# Side-chain swaps in a minibinder against mRNA interferase RelE/StbE

Target, mRNA interferase RelE/StbE from Bacillales: MEKIDQINELLEPFNVIVYFSKESFDDLSSYDKNQQEKIIALIIRRGMTGPLIKPQGIGEPLRDELKGFTKIKPKNMALRIVYRPVIHDKIIRMEIIAIGPRDKEKVYRLAAKRLQSFDQ

Starting binder: DELARALRGASEEERKKIIDRAAWLVRIMLAILNINDDPGLSDEQRAMIRPLSDFIRSKSGEAEKAAEAGNYDAFLRVFSEMLRPFRRVMKAIR

Modelled complex:
Amino acid sequence: MEKIDQINELLEPFNVIVYFSKESFDDLSSYDKNQQEKIIALIIRRGMTGPLIKPQGIGEPLRDELKGFTKIKPKNMALRIVYRPVIHDKIIRMEIIAIGPRDKEKVYRLAAKRLQSFDQ
Amino acid sequence: DELARALRGASEEERKKIIDRAAWLVRIMLAILNINDDPGLSDEQRAMIRPLSDFIRSKSGEAEKAAEAGNYDAFLRVFSEMLRPFRRVMKAIR
């Protein structure tokens, strides 16, 4: 609550807002405090540098069920952050769907599972 | 700005919360500027961020000293001195 407001305060001059689902916020909360701060910083930096999928932003597109989604893949952390950039008027909304370990596409399967139940 | 106005009317407990929040934002700014963690950044973006990172790191030491001394006006001034160029540089690289 307070942290999301502070994230969006920093991003306001960039016309970006960040949204966490209940599930993705639970993902974030499962990390310790130090790791949470690093994850938050990665999200904010992506919002400041180019949250859209290439070529309008720097996000590498995901395929299959996750078409329209992209990821943040930090070099020094064994995790990935999966989100969907959505343009609404002049605002880019970064919809965080999953945060999880980088190994063997686990986070992508989790993201796809969460999306399928929502796509009715 | 809003932080300075809030401090003028605040109890000791409220002042600590305001300072803790600003200190958290400083930690976040430093983490954002740790570009070794993000392979998606271009070499040009990295080159623009690195001098900012050095500047913010230096200013965060000044802010820490001000907070230790209980000099909240100095703390908020140094915080503003960090935030302005942070926003400017990060906008320039988008």

All structures and binding changes described here are computed predictions, not measurements.

## 1. Position 40

Tyrosine in place of the binder's Gly40 is predicted to be tolerated. The new ring gives this loop position contacts with target Lys54 and Ile58, but they bring no evident benefit. The starting design remains the parent, on which the next variant is built.

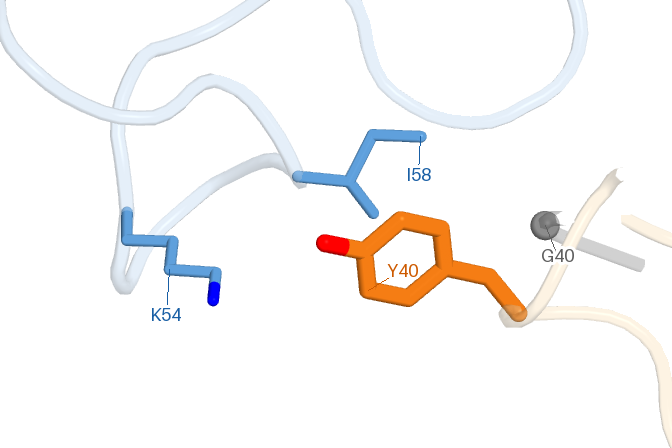
Tyrosine in place of Gly40 beside target Lys54 and Ile58, with the old residue gray, the new orange and the target's residues blue. Each close-up shows one of several predicted models, with close polar atoms joined by dashes; a bond that most other predictions lack is treated as absent in the text.

## 2. Position 2

With arginine in place of Glu2, predicted affinity is higher, and this variant becomes the parent. Neither side chain, in helix 1, keeps contact with the target. Elsewhere, binder Ile35 settles against target Ala41 and Leu42 while hydrogen bonds rearrange, so any effect appears indirect.

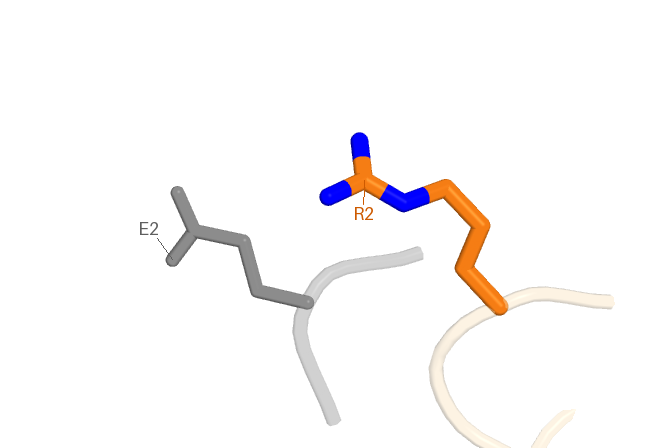
Arginine in place of Glu2, with no target residue near enough to show.

## 3. Positions 25 and 38

Glutamine in place of Leu25, together with glutamate in place of Asp38, is predicted to be advantageous. In helix 2, Gln25 trades packing on target Gln6 and Leu10 for a hydrogen bond to target Glu9. In the following loop, Glu38 shifts its salt bridge from target Arg45 to Arg46, lies along target Ile72, Lys73 and Pro74, and hydrogen-bonds to the Lys73 backbone. Its longer reach may suit this basic patch, though neither swap is tested alone. Both are kept.

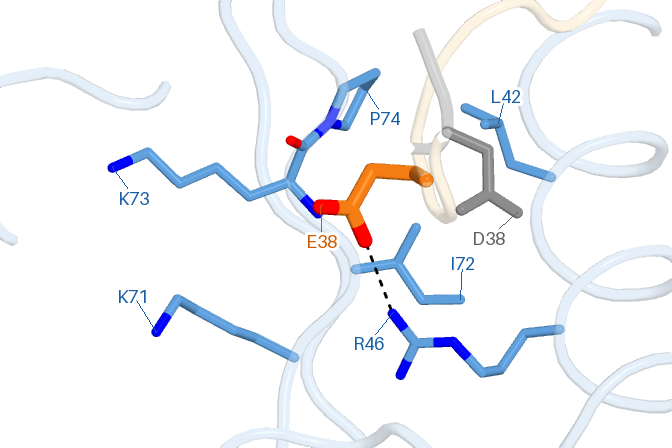
Glutamate in place of Asp38, near target Arg46, Ile72, Lys73 and Pro74.

## 4. Position 83

Phenylalanine in place of Leu83 lowers predicted affinity and is dropped. The leucine, in helix 4, only grazes target Leu10, whereas the ring rests against it. This added hydrophobic contact does not explain the loss.

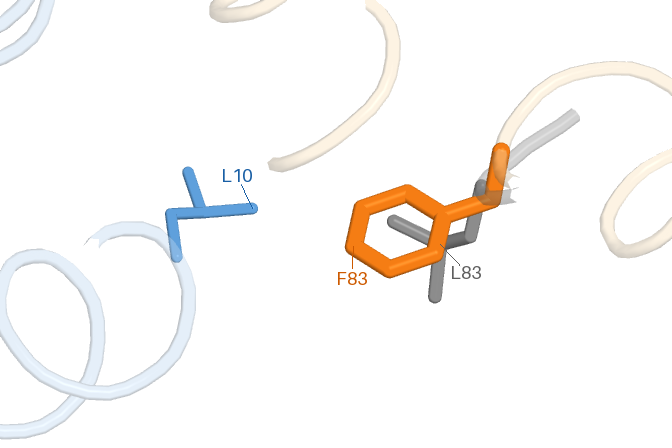
Phenylalanine in place of Leu83, beside target Leu10.

## 5. Positions 27, 37 and 94

Predicted affinity is much lower with glutamine in place of Arg27, glutamate in place of Asp37 and glutamate in place of Arg94. Gln27 loses the salt bridge to target Glu37. Binder residue 37 gives up hydrogen bonds to target Arg45 and Lys75, and the terminal Glu94 scarcely reaches target Phe14 and Met48. Any of these losses could contribute, and the parent stands.

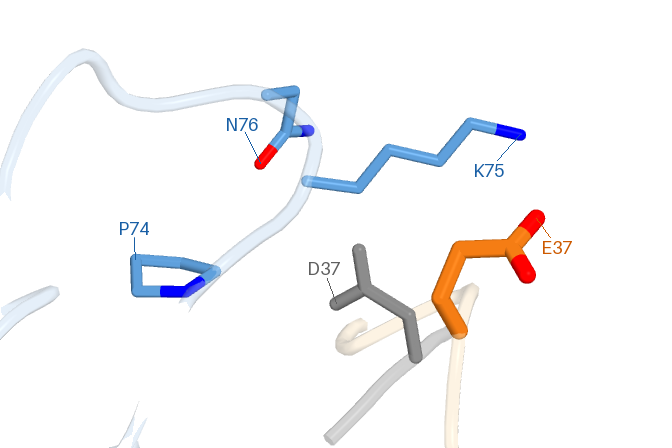
Glutamate in place of Asp37, near target Pro74, Lys75 and Asn76.

## 6. Positions 22, 35 and 91

Arginine in place of Ala22, valine in place of Ile35 and phenylalanine in place of Lys91 together raise predicted affinity. Arg22 adds a salt bridge from helix 2 to target Glu9. The smaller Val35 retains target Ala41 and Leu42 and packs on Lys38 instead of Arg45, keeping a backbone hydrogen bond to the latter. Phe91 covers target Pro13 and Phe14 as the lysine did, but a ring plausibly suits that nonpolar surface better. The contributions cannot be separated, and all three swaps enter the parent.

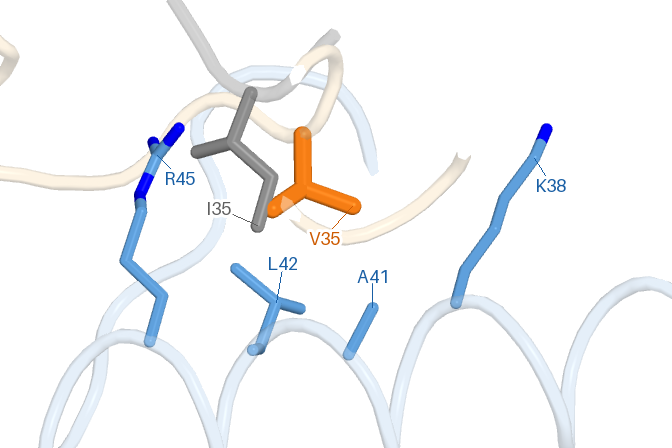
Valine in place of Ile35, with target Lys38, Ala41, Leu42 and Arg45.

## 7. Position 36

Phenylalanine in place of Asn36 is predicted to be strongly damaging and is rejected. The asparagine lies against target Lys75, with a hydrogen bond joining their backbones. The ring sits on target Arg45 and Thr49 instead, and binder Ile32 loses its packing and backbone hydrogen bond to Arg45. The bulky side chain seems to dislodge the loop.

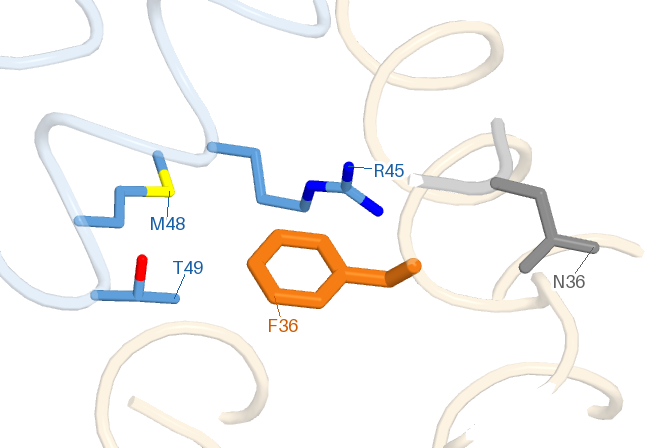
Phenylalanine in place of Asn36, near target Arg45, Met48 and Thr49.

## 8. Positions 21 and 36

With glutamine in place of Arg21 and phenylalanine in place of Asn36, predicted affinity is lower. Gln21 stays on target Gln6 but forfeits the salt bridge to target Glu9. Phe36 again leaves target Lys75, and binder Ile32 releases target Arg45. The contacts do not clearly explain why the drop is smaller than with Phe36 alone. Neither swap is kept.

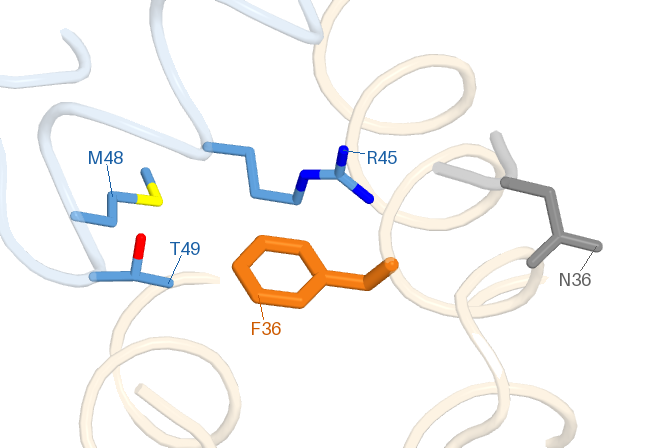
Phenylalanine in place of Asn36 in the double variant, with target Arg45, Met48 and Thr49.

## 9. Positions 36, 79 and 87

Phenylalanine in place of Asn36, histidine in place of Phe79 and methionine in place of Arg87 sharply reduce predicted affinity. In helix 4, position 79 stays clear of the target and Met87 preserves contact with target Pro13. Phe36 abandons target Lys75 and only brushes target Arg45, making the loop a likely cause. The parent is unchanged.

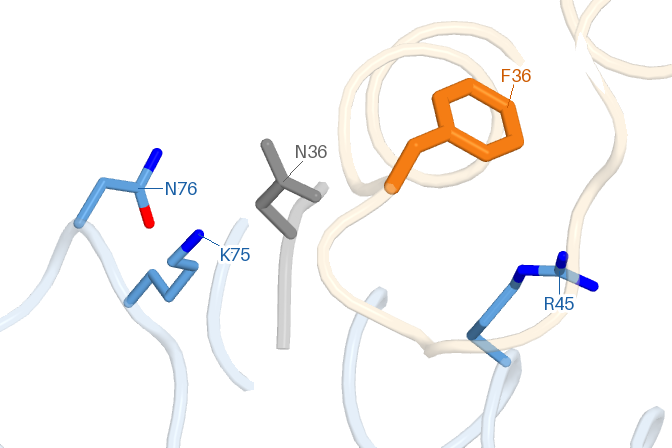
Phenylalanine in place of Asn36, near target Arg45, Lys75 and Asn76.

## 10. Positions 32, 37 and 94

The combination of lysine in place of Ile32, glutamine in place of Asp37 and tyrosine in place of Arg94 is predicted to be very damaging. Lys32 loses the packing on target Ala41 and Ile44 and brings a positive charge close to target Arg45, while Gln37 removes a salt bridge to that arginine. Tyr94 spreads across target Phe14, Met48 and Thr49, apparently without compensating. The variant is discarded.

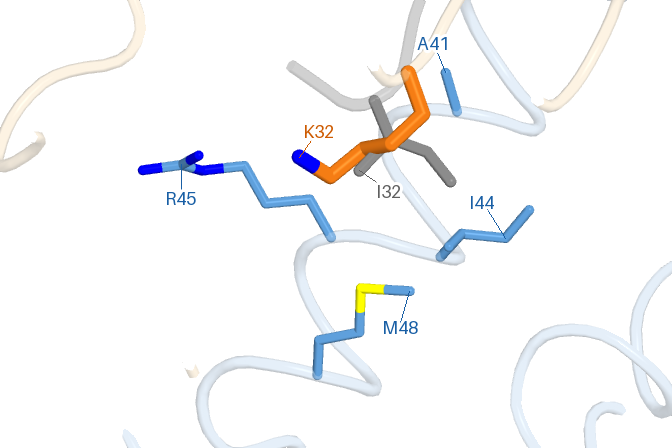
Lysine in place of Ile32, among target Ala41, Ile44, Arg45 and Met48.

## 11. Position 39

Glycine in place of Pro39 leaves predicted affinity about the same. Contact with target Ile58 fades, while binder Asp37 gains a salt bridge to target Arg46. The proline's packing appears dispensable, but the parent is retained.

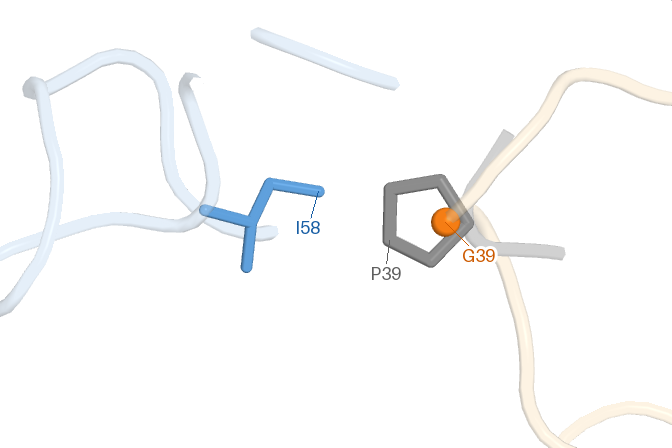
Glycine in place of Pro39, beside target Ile58.

## 12. Positions 53 and 87

Valine in place of Ser53, paired with methionine in place of Arg87, gives much lower predicted affinity and is not adopted. Position 53, in helix 3, has no lasting target contact, and residue 87 moves from target Pro13 to Phe14. These local changes hardly explain the loss, though binder Asn36 also detaches from target Lys75.

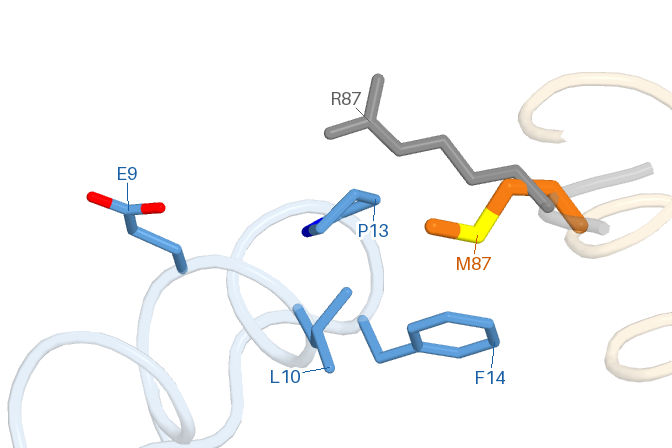
Methionine in place of Arg87, with target Glu9, Leu10, Pro13 and Phe14.

## 13. Positions 21, 37 and 94

Predicted affinity falls steeply with histidine in place of Arg21, arginine in place of Asp37 and glutamate in place of Arg94. His21 hydrogen-bonds to target Gln6 and Glu9, and Glu94 moves from target Phe14 to Thr49. Arg37 loses the aspartate's contacts with target Leu42 and Arg45, perhaps repelled by this basic region. No swap is isolated, and none is kept.

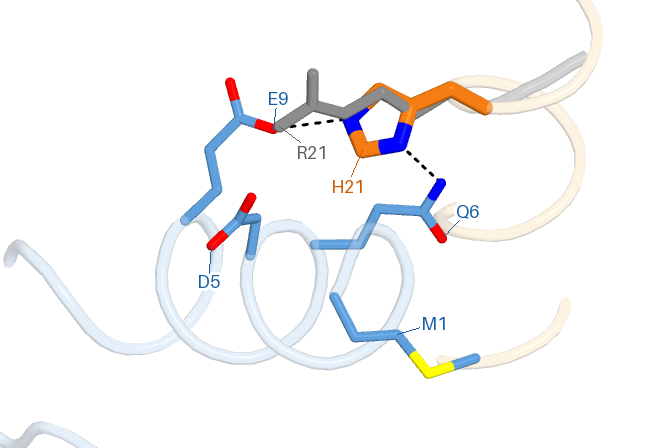
Histidine in place of Arg21, near target Asp5, Gln6 and Glu9.

## 14. Positions 25 and 36

Isoleucine in place of Gln25, with tyrosine in place of Asn36, is predicted to be severely damaging. Ile25 packs on target Gln6 and Leu10 but cannot make glutamine's side-chain hydrogen bonds, and binder Arg21 and Arg22 lose their salt bridges to target Glu9. Tyr36 leaves target Lys75 and finds no stable partner. Both sites may contribute, and the parent stays.

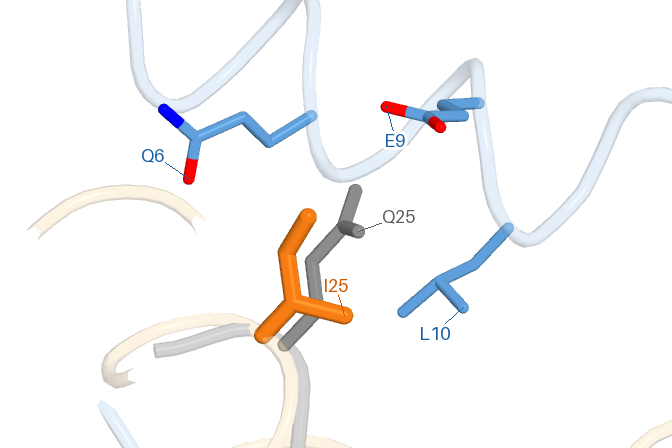
Isoleucine in place of Gln25, with target Gln6, Glu9 and Leu10.

## 15. Position 90

With isoleucine in place of Met90, predicted affinity is lower, so methionine stays. Both residues pack from helix 4 on target Phe14 and Met48, but only methionine reaches target Arg45. Binder Ile93 also loses target Thr49. A long, flexible side chain probably fits here better than a branched one.

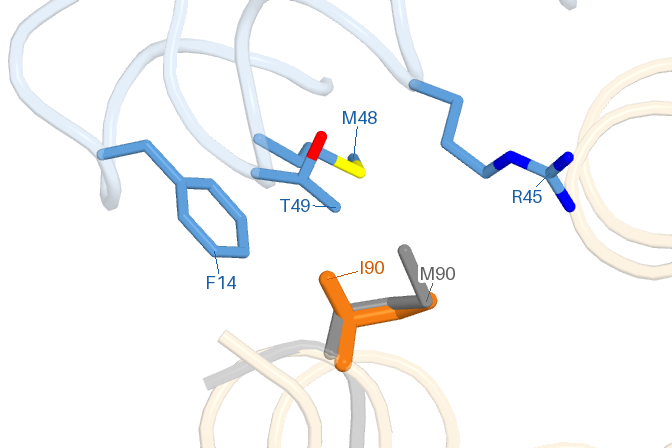
Isoleucine in place of Met90, among target Phe14, Arg45, Met48 and Thr49.

## 16. Positions 21 and 91

Valine in place of Arg21 and tyrosine in place of Phe91 are predicted to be tolerated together. Val21 keeps target Gln6 without the salt bridge to Glu9, and Tyr91 keeps target Phe14 without Pro13. Neither lost contact seems essential, and the parent remains.

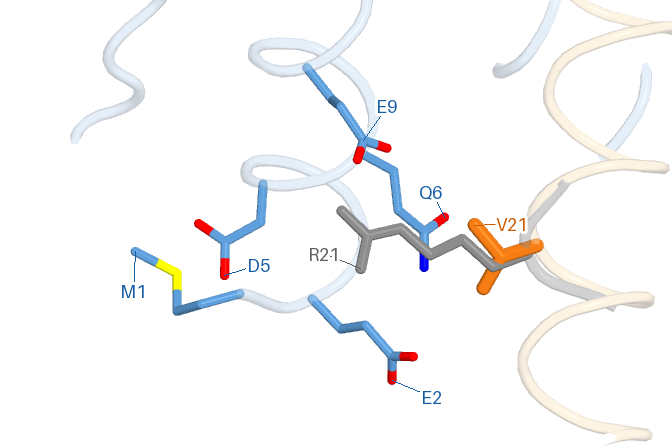
Valine in place of Arg21, near target Asp5, Gln6 and Glu9.

## 17. Positions 21 and 37

Glutamine in place of Arg21, alongside alanine in place of Asp37, makes little difference to predicted affinity. The salt bridges from these positions to target Glu9 and Arg45 disappear. New polar contacts may compensate: binder Lys17 pairs with target Glu2, and binder Arg22 and Gln25 hydrogen-bond to target Gln6. The swaps are not carried forward.

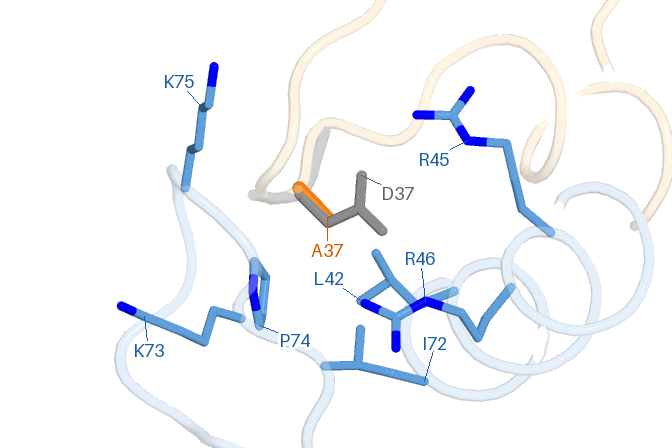
Alanine in place of Asp37, near target Leu42, Arg45, Lys73, Pro74 and Lys75.

## What the predictions favor

The best design is variant 6, which carries Arg2, Arg22, Gln25, Val35, Glu38 and Phe91. Its modelled interface is confident, and its predicted affinity is much higher than that of the starting design.

Final binder: DRLARALRGASEEERKKIIDRRAWQVRIMLAILNVNDEPGLSDEQRAMIRPLSDFIRSKSGEAEKAAEAGNYDAFLRVFSEMLRPFRRVMFAIR

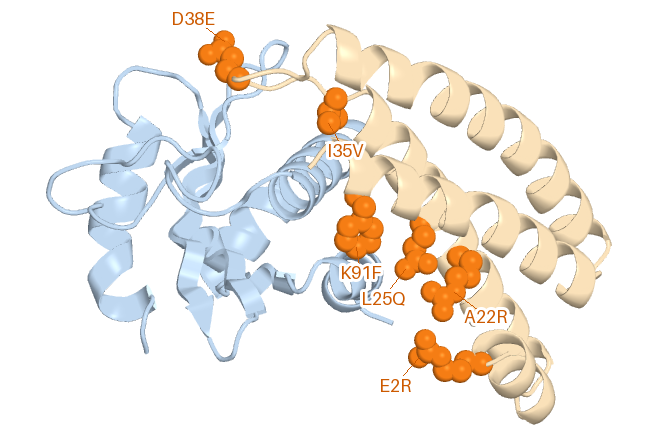
The final complex, with the target pale blue, the binder pale orange and the changed side chains as orange spheres.

In helix 2, the predictions favor polar partners for target Glu9, such as binder Arg22 and Gln25, while Arg21 appears replaceable. Binder Arg27 pairs with target Glu37, and nonpolar Trp24, Ile28 and Ile32, followed by Val35, cover the target helix around Ile40, Ala41 and Ile44.

In the binder's loop, the models favor Asn36 against target Lys75 and glutamate at 38 by target Lys73. Position 37 accepts aspartate or, alongside Gln21, alanine. In helix 4, flexible Met90 and an aromatic residue at 91 suit the patch formed by target Pro13, Phe14 and Met48.

The clearest swaps to avoid are an aromatic ring at binder position 36, phenylalanine at 83 and isoleucine at 90. Positive charge at 32 or 37, methionine at 87 and replacement of Arg94 are also suspect, although each appears only in combination with other swaps.